Changing a nanobody against a carrier domain-containing protein

The target was a carrier domain-containing protein from Gammaproteobacteria, possibly one domain of it: MSFERIIKEQIDELTDFDINKLVSDTLIEDIGLASLDFLSIQVNIKRELNIDVDLNALTEVQPRTYGDLLQFFREKYGDCAVSGRP

The starting nanobody, numbered sequentially along its chain, was: QVQLQESGGGLVQAGGSLRLSCAASGSISSFDYAGWYRQAPGKQREFVAISFKGELIYAGSVKGRFTISRDNAKNTVYLQMNSLEPEDTAVYYCNVGDRSREYWGQGTQVTVSA

Structure prediction before any mutation:
């Protein structure tokens, strides 16, 4: 929940994409997120949730859709985001 | 329009230190980010450290051992590498940019022997 809110806010701030049209199958390419924008997302997640996102793991997964991106965070940090523990 | 020149690489024994420098041919103070990536033979390039809008971000494998910094007066980005391990062996690339511009150096070899 909290990481998804941060990601949506970053998409709204960094791109022209209409976040009301954002669904799981939405291609990241169509959102307009660049590599720099993933750094911005990481910074905001660290600031708000105190989670150190593994940028290299995220790059290896290379998520194609918004749902893929959320799945990466859910699998890696789901319990951590709730409890603040890995 | 901006050229980046890395230096400071070389051969070092495990546990040692190196300081990489990346000199820019123009001002770097207006860029959003400056950072370091590395690529070992047969591997994909991986993120090492970046300075982005006042934040310092490190790969987990180097956190606590590497420190990125920059000197805007000298238009130079540094990577201080301490407690080096053989797994740190790679070509290290300097990278700077913003929304509209991205520049890369040619790379400097770092080799850490056991």
């Amino acid at each position: 929940m909290s990481f998804e809110r941060i990601i949506k806010e970053q998409i709204d701030e960094l791109t022209d994409f209409d976040i009301n049209k954002l669904v799981s199958d939405t291609l990241i390419e169509d959102i307009g997120l660049a590599s720099l924008d993933f750094l911005s997302i990481q910074v905001n997640i660290k600031r708000e949730l105190n989670i150190d996102v593994d940028l290299n793991a995220l790059t290896e997964v290379q998520p194609r859709t918004y749902g893929d991106l959320l799945q990466f965070f859910r699998e890696k940090y789901g319990d951590c985001a709730v409890s603040g523990r890995p | 329009q901006v050229q980046l020149q890395e230096s400071g690489g070389g051969l070092v024994q495990a546990g040692g230190s190196l300081r990489l420098s990346c000199a820019a041919s123009g001002s770097i103070s207006s860029f959003d980010y400056a950072g370091w990536y590395r690529q070992a033979p047969g591997k994909q390039r991986e993120f090492v450290a970046i300075s982005f809008k006042g934040e310092l971000i490190y790969a987990g494998s180097v956190k606590g051992r590497f420190t990125i910094s920059r000197d805007n007066a000298k238009n130079t980005v540094y990577l201080q590498m301490n407690s080096l391990e053989p797994e740190d062996t790679a070509v290290y690339y300097c990278n700077v940019g913003d929304r509209s511009r991205e520049y890369w150096g040619q790379g400097t070899q770092v080799t850490v022997s056991a």

All structures and binding effects here were computed rather than measured, and may be mistaken.

Design 1. The model suggested that the binder changes Tyr33→His/Phe52→Ser/Glu55→Trp left affinity far lower than in the starting design. Phe52 in CDR2 had rested on target Leu36, Leu39, Ser40 and Val43, Tyr33 in CDR1 on target Leu36, and Glu55 had formed a salt bridge with target Arg47. The variant could not be placed reliably, perhaps because serine left a largely hydrophobic patch uncovered.

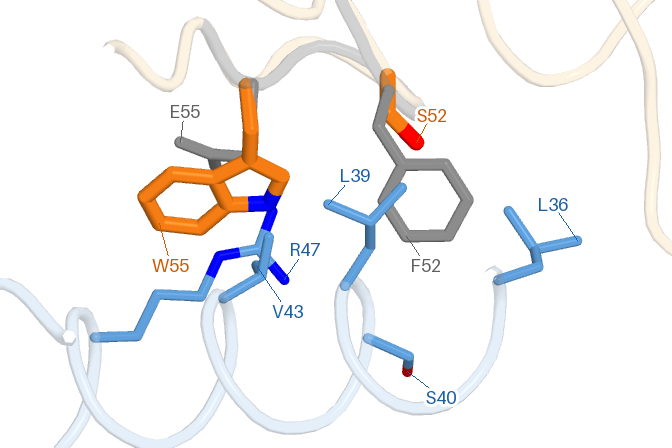
Phe52→Ser and Glu55→Trp are overlaid on the earlier pose near target Leu36, Leu39, Val43 and Arg47, with old side chains gray, new ones orange and target residues blue. The close-ups each come from a single predicted structure, whose polar contacts are dashed; the discussion ignores those that don't recur across predictions.

Design 2. For Asp32→Tyr/Phe52→Asp/Arg99→Ile, the predicted effect on binding was strongly unfavorable. Binder Asp32 and Arg99 had only grazed the target, and the variant had no dependable pose. Replacing the Phe52 ring with a carboxylate probably suited the target's leucines poorly, since burying a charge is costly.

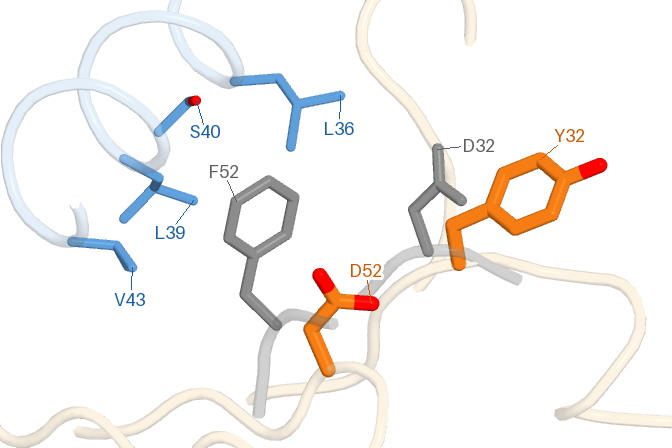
Phe52→Asp and Asp32→Tyr are overlaid on the earlier pose near target Leu36, Leu39, Ser40 and Val43.

Design 3. The variant Tyr33→Arg/Phe52→Leu/Arg99→Phe gave a large predicted loss of affinity. Leucine kept binder position 52 hydrophobic, but both aromatic rings over target Leu36 were gone and no convincing complex emerged. The cost could not be divided among the changes.

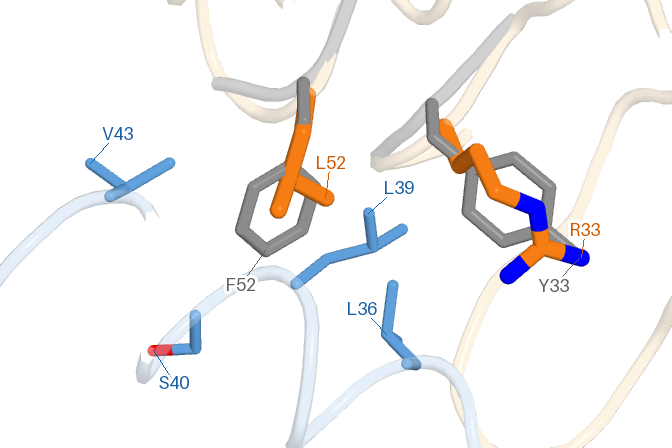
Phe52→Leu and Tyr33→Arg are overlaid on the earlier pose near target Leu36, Leu39, Ser40 and Val43.

Design 4. With Phe52→Ser/Glu55→Leu/Ile57→Val, engagement with the target was expected to be impaired. Binder Ser52 reached only target Val43, giving up Leu36, Leu39 and Ser40. Binder Leu55 still lay against target Val43 and Arg47 but could form no salt bridge. Binder Val57 added a contact with target Lys46, and framework Phe47 one with target Gln42, apparently too little to replace the ring.

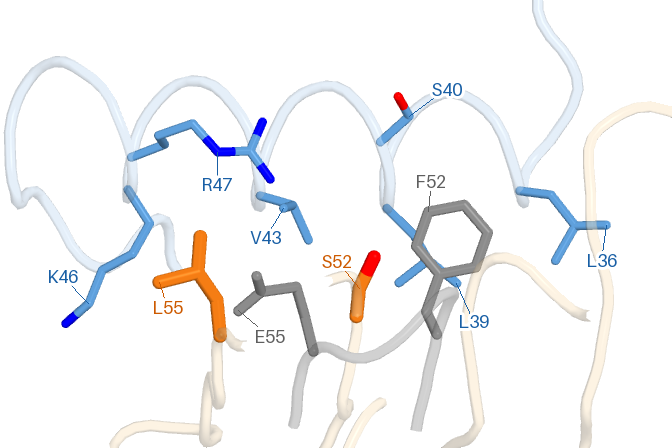
Phe52→Ser and Glu55→Leu are shown with target Leu36, Leu39, Ser40, Val43, Lys46 and Arg47.

Design 5. The model suggested that Phe52→Tyr left affinity about where it was. Tyrosine covered the same target residues, Leu36, Leu39, Ser40 and Val43, so the site seemed to accept a hydroxyl on the ring without rewarding it. The starting design remained the running best.

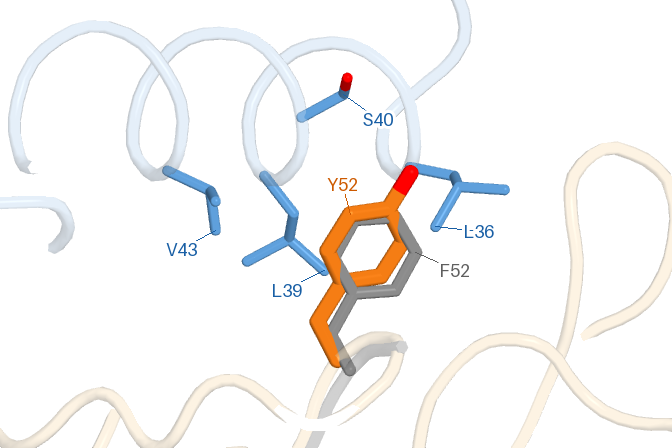
Phe52→Tyr is shown with target Leu36, Leu39, Ser40 and Val43.

Design 6. The computed effect of Tyr33→Asn/Phe52→Met/Arg99→Trp on binding was highly unfavorable. The binding mode became uncertain. Flexible methionine may have been a poor substitute for a flat ring, but the binder also lost Tyr33 from target Leu36 and the positive charge of Arg99 near target Asp37.

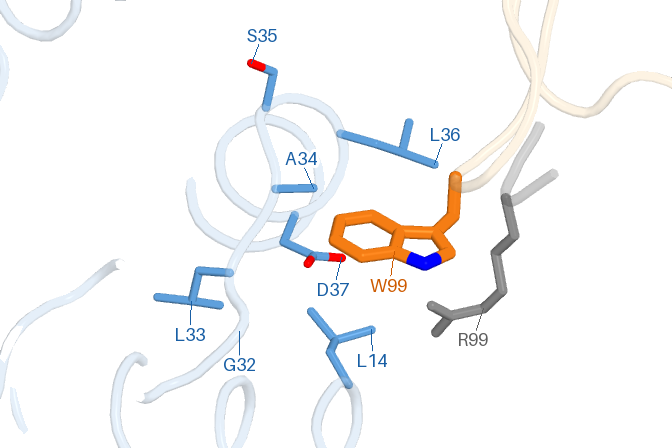
Arg99→Trp is overlaid on the earlier pose near target Leu14, Ala34, Leu36 and Asp37.

Design 7. The variant Tyr33→Ile/Glu55→Ser/Arg99→Asn showed a steep predicted loss of affinity. Binder Phe52 was intact, yet no pose could be trusted. That ring alone was apparently insufficient once Tyr33's packing, Glu55's salt bridge and Arg99's light contacts in CDR3 were all disturbed.

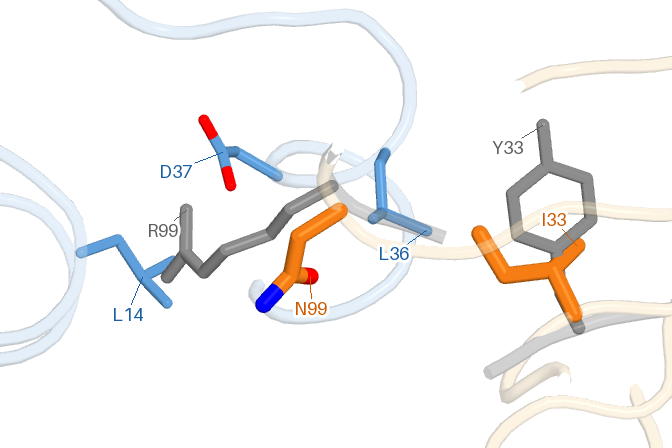
Arg99→Asn and Tyr33→Ile are overlaid on the earlier pose near target Leu14, Leu36 and Asp37.

Design 8. When the binder took on Asp32→Ala/Tyr33→Phe/Ala59→Ser, its modelled engagement was roughly preserved. Phe33 packed against target Leu36 as tyrosine had, suggesting that the ring mattered more than the hydroxyl. Binder Ala32 lost a marginal contact with that leucine, while Ser59, like the alanine before it, only brushed target Asn56. None of these changes was kept.

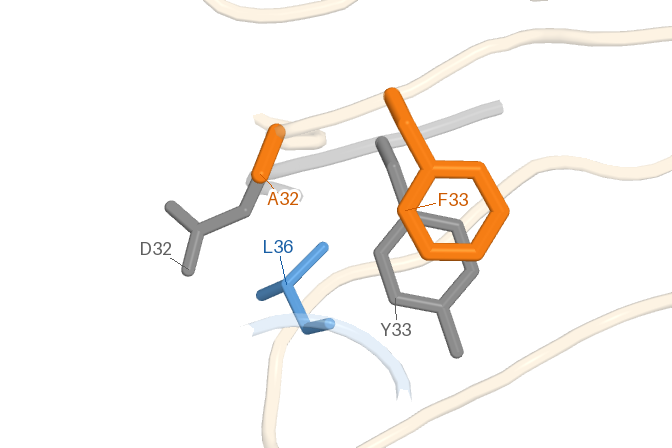
Tyr33→Phe and Asp32→Ala are shown with target Leu36.

Design 9. The model suggested that Tyr33→Met/Lys53→Tyr/Arg99→Leu left affinity much lower than before. Binder Lys53 had scarcely reached target Arg47, and the variant found no reliable placement. As in design 7, position 33 had lost its ring and position 99 its charge, and either could have contributed.

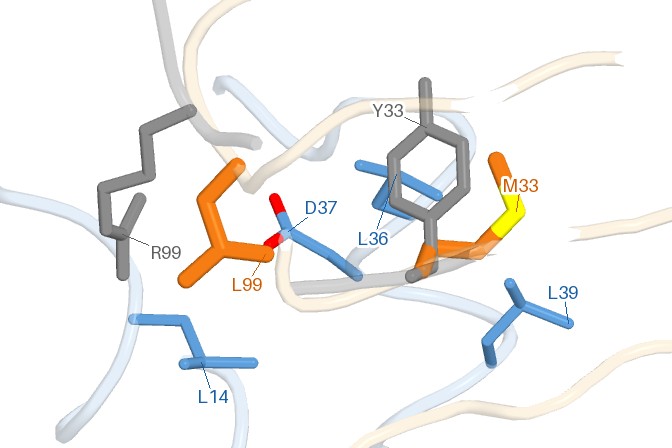
Arg99→Leu and Tyr33→Met are shown with target Leu14, Leu36, Asp37 and Leu39.

Design 10. For Glu55→Asn, the predicted effect on binding was favorable, and this design became the running best. Glutamate had touched target Val43 and Arg47, forming a salt bridge with the latter, whereas the shorter, neutral asparagine kept only Val43. Losing a contact did not itself explain the gain. Exposed salt bridges often contribute little, and asparagine may have let the binder settle differently.

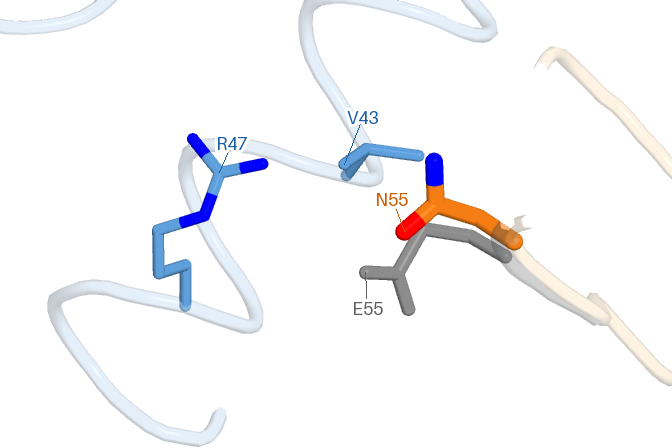
Glu55→Asn is shown with target Val43 and Arg47.

Design 11. The variant Asp32→Ala/Asn55→Glu/Ser100→Arg gave a predicted loss of affinity against the new running best. The salt bridge to target Arg47 returned, and binder Lys53 and Leu56 gained backbone hydrogen bonds with target Arg47 and Lys46, respectively. However, binder position 32 no longer packed on target Leu36, nor binder Phe47 on target Asn56, and Arg100 found no lasting partner. The result agreed with design 10 in favoring asparagine, although the reversal was not isolated.

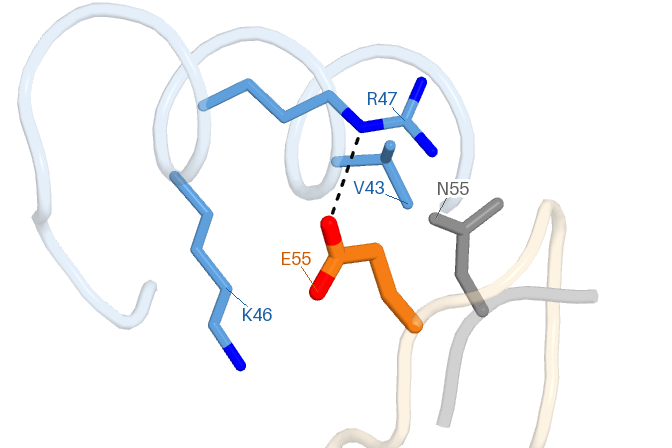
Asn55→Glu is shown with target Val43, Lys46 and Arg47.

Design 12. With Asp32→Gly/Phe52→Met/Arg99→Tyr, engagement was expected to be severely impaired. In the running best, binder Arg99 was now well seated: it hydrogen-bonded to the backbone of target Gly32, lay against Ala34 and formed a salt bridge with Asp37. Tyrosine could not supply that charge, the Phe52 ring was also gone, and the pose was left unresolved.

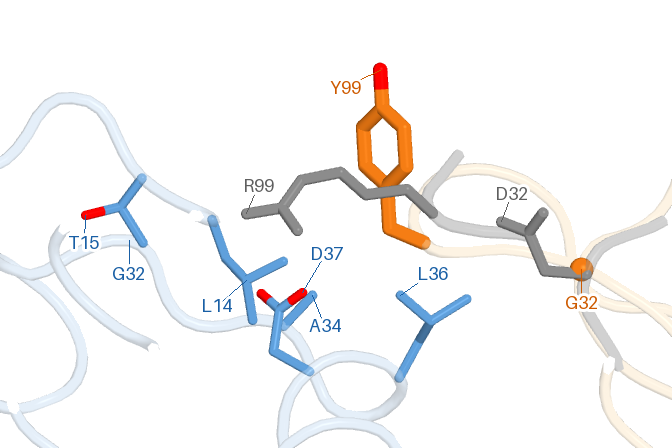
Arg99→Tyr and Asp32→Gly are overlaid on the earlier pose near target Gly32, Ala34, Leu36 and Asp37.

Design 13. The model suggested that Ile50→Trp/Ile57→Glu/Arg99→His left affinity far below that of the running best. Both binder isoleucines had touched target Leu39, and no credible complex formed without them. Tryptophan may have crowded that leucine, glutamate brought charge beside it, and short, mostly neutral histidine was unlikely to replace arginine at target Asp37.

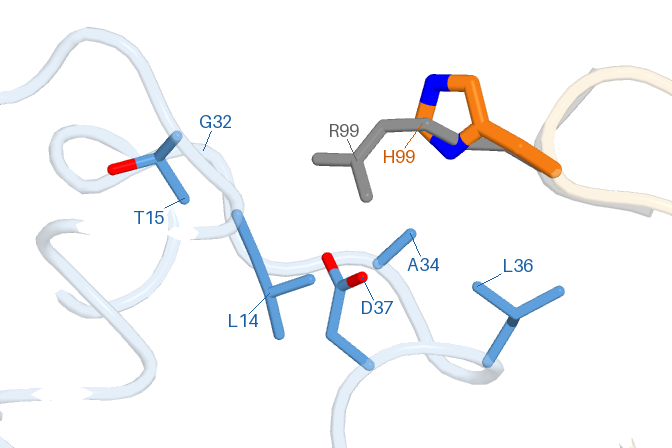
Arg99→His is overlaid on the earlier pose near target Leu14, Gly32, Ala34 and Asp37.

Design 14. The computed effect of Tyr33→Asn/Phe52→Leu/Asn55→Asp on binding was strongly unfavorable. Binder Asn33 kept target Leu36 but lost Leu39, while binder Leu52 kept target Leu39 and Ser40 but lost Leu36. Each target leucine thus lost one of these two partners, a plausible cause. A salt bridge from binder Asp55 to target Arg47, with extra contacts from binder Ile57 and Arg99, did not compensate.

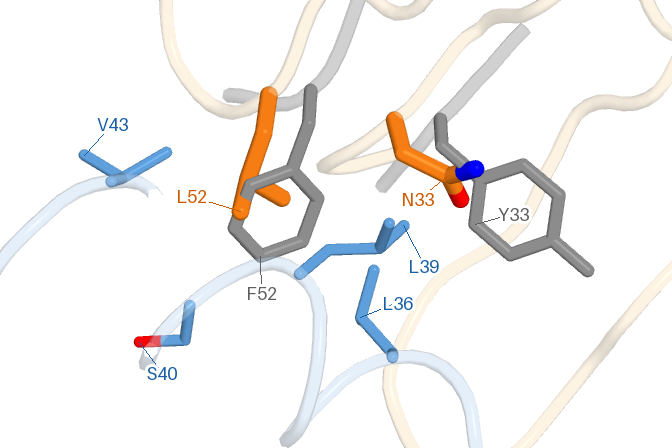
Phe52→Leu and Tyr33→Asn are shown with target Leu36, Leu39, Ser40 and Val43.

Design 15. The variant Ile50→Ala/Lys53→Gln/Glu102→Ile gave a large predicted gain in affinity and became the running best, with Asn55 retained. In CDR3, Glu102 had made no stable contact, whereas Ile102 packed against target Leu36. Binder Ala50 only skimmed target Leu39, and position 53 still had no steady partner. Binder Arg99 gained a hydrogen bond to the backbone of target Leu14, while binder Phe47 stopped packing on target Asn56. Added hydrophobic cover and more room near target Leu39 were both possible explanations, but no change was tested alone.

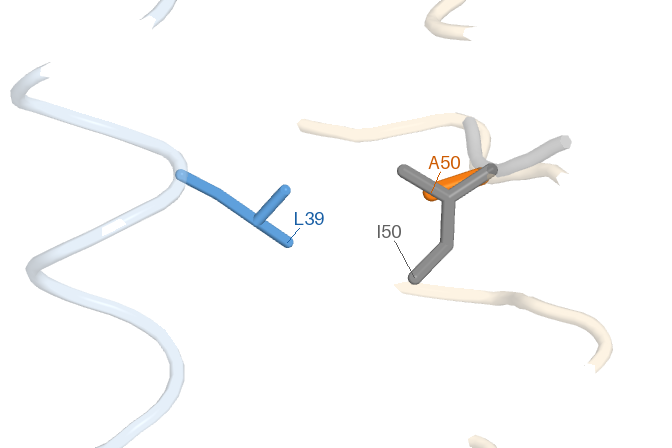
Ile50→Ala is shown with target Leu39.

Design 16. When the binder took on Asp98→Val, its modelled engagement was greatly impaired. Asp98 had made only glancing contact with target Leu36, so the contacts did not explain why the pose became unreliable. The aspartate may have helped shape CDR3 and position the neighboring Arg99.

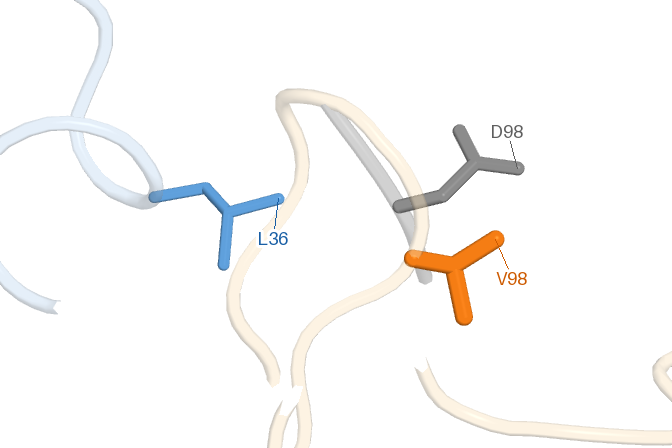
Asp98→Val is shown with target Leu36.

Design 17. The model suggested that Tyr33→Ile/Phe52→Ile/Asp98→Tyr left affinity much lower than before. No trustworthy pose remained. Branched isoleucines may have covered target Leu36 and Leu39 less well than the rings had, but design 16 showed that replacing binder Asp98 could be damaging by itself.

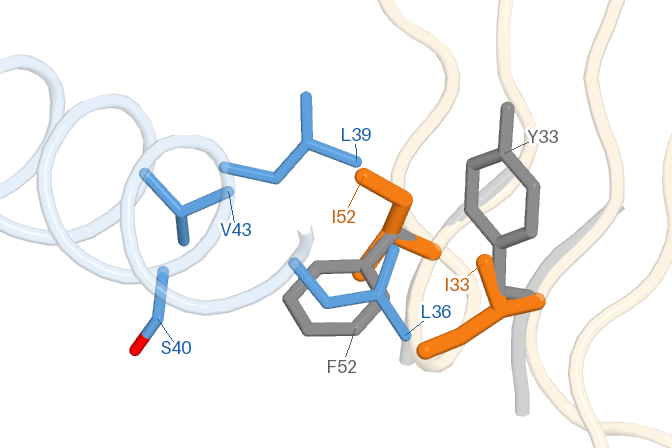
Phe52→Ile and Tyr33→Ile are overlaid on the earlier pose near target Leu36, Leu39, Ser40 and Val43.

Design 18. For Asp32→Ala/Phe52→Arg/Ile102→Val, the predicted effect on binding was highly unfavorable, and the placement was again uncertain. Binder Asp32 had no steady contact to lose, and valine only trimmed the side chain facing target Leu36. The likeliest cause was the charged arginine replacing Phe52 over the target's leucines.

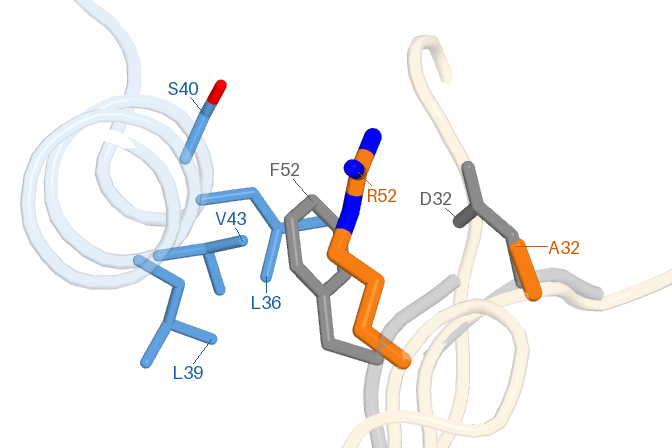
Phe52→Arg and Asp32→Ala are overlaid on the earlier pose near target Leu36, Leu39, Ser40 and Val43.

The best overall was design 15, which carried Ile50→Ala/Lys53→Gln/Glu55→Asn/Glu102→Ile and was predicted to bind far better than the start, with a confidently modelled interface.

Its sequence was: QVQLQESGGGLVQAGGSLRLSCAASGSISSFDYAGWYRQAPGKQREFVAASFQGNLIYAGSVKGRFTISRDNAKNTVYLQMNSLEPEDTAVYYCNVGDRSRIYWGQGTQVTVSA

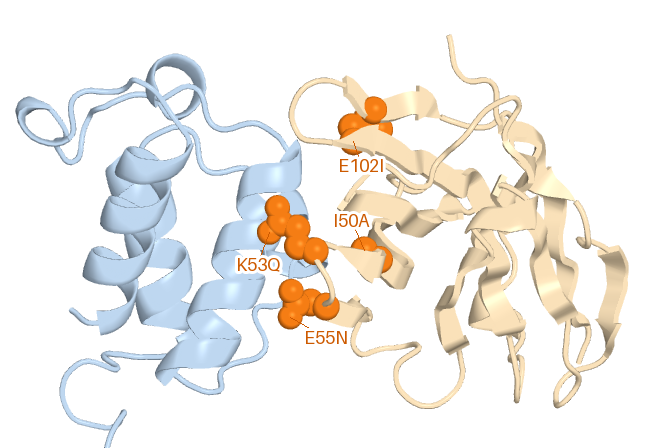
The final complex is shown with the target pale blue, the binder pale orange and the side chains that differ from the start as orange spheres.

The predictions favored hydrophobic cover for the target's helical patch of Leu36, Leu39 and Val43. Binder Tyr33 and Phe52 each spanned both leucines, with Ile102 on Leu36, Ile57 on Leu39 and Val43, and Phe47 on Leu39. Positions 33 and 52 tolerated exchanges between phenylalanine and tyrosine, while every other replacement occurred in a design predicted to be worse, always alongside further changes. Small alanine at binder position 50 was compatible with the best result, and neutral asparagine was preferred to glutamate at 55.

Around that patch, the predictions favored keeping binder Arg99, which paired with target Asp37 and hydrogen-bonded to the backbones of target Leu14 and Gly32, although it was never changed alone. Two framework residues also held contacts but were not varied: Lys63 paired with target Asp52, and Phe47 met target Leu55 and made a backbone hydrogen bond with Asn56. The predictions argued against removing either aromatic ring at 33 or 52, placing charge over the leucines, disturbing binder Asp98 or Arg99, and pursuing a salt bridge to target Arg47.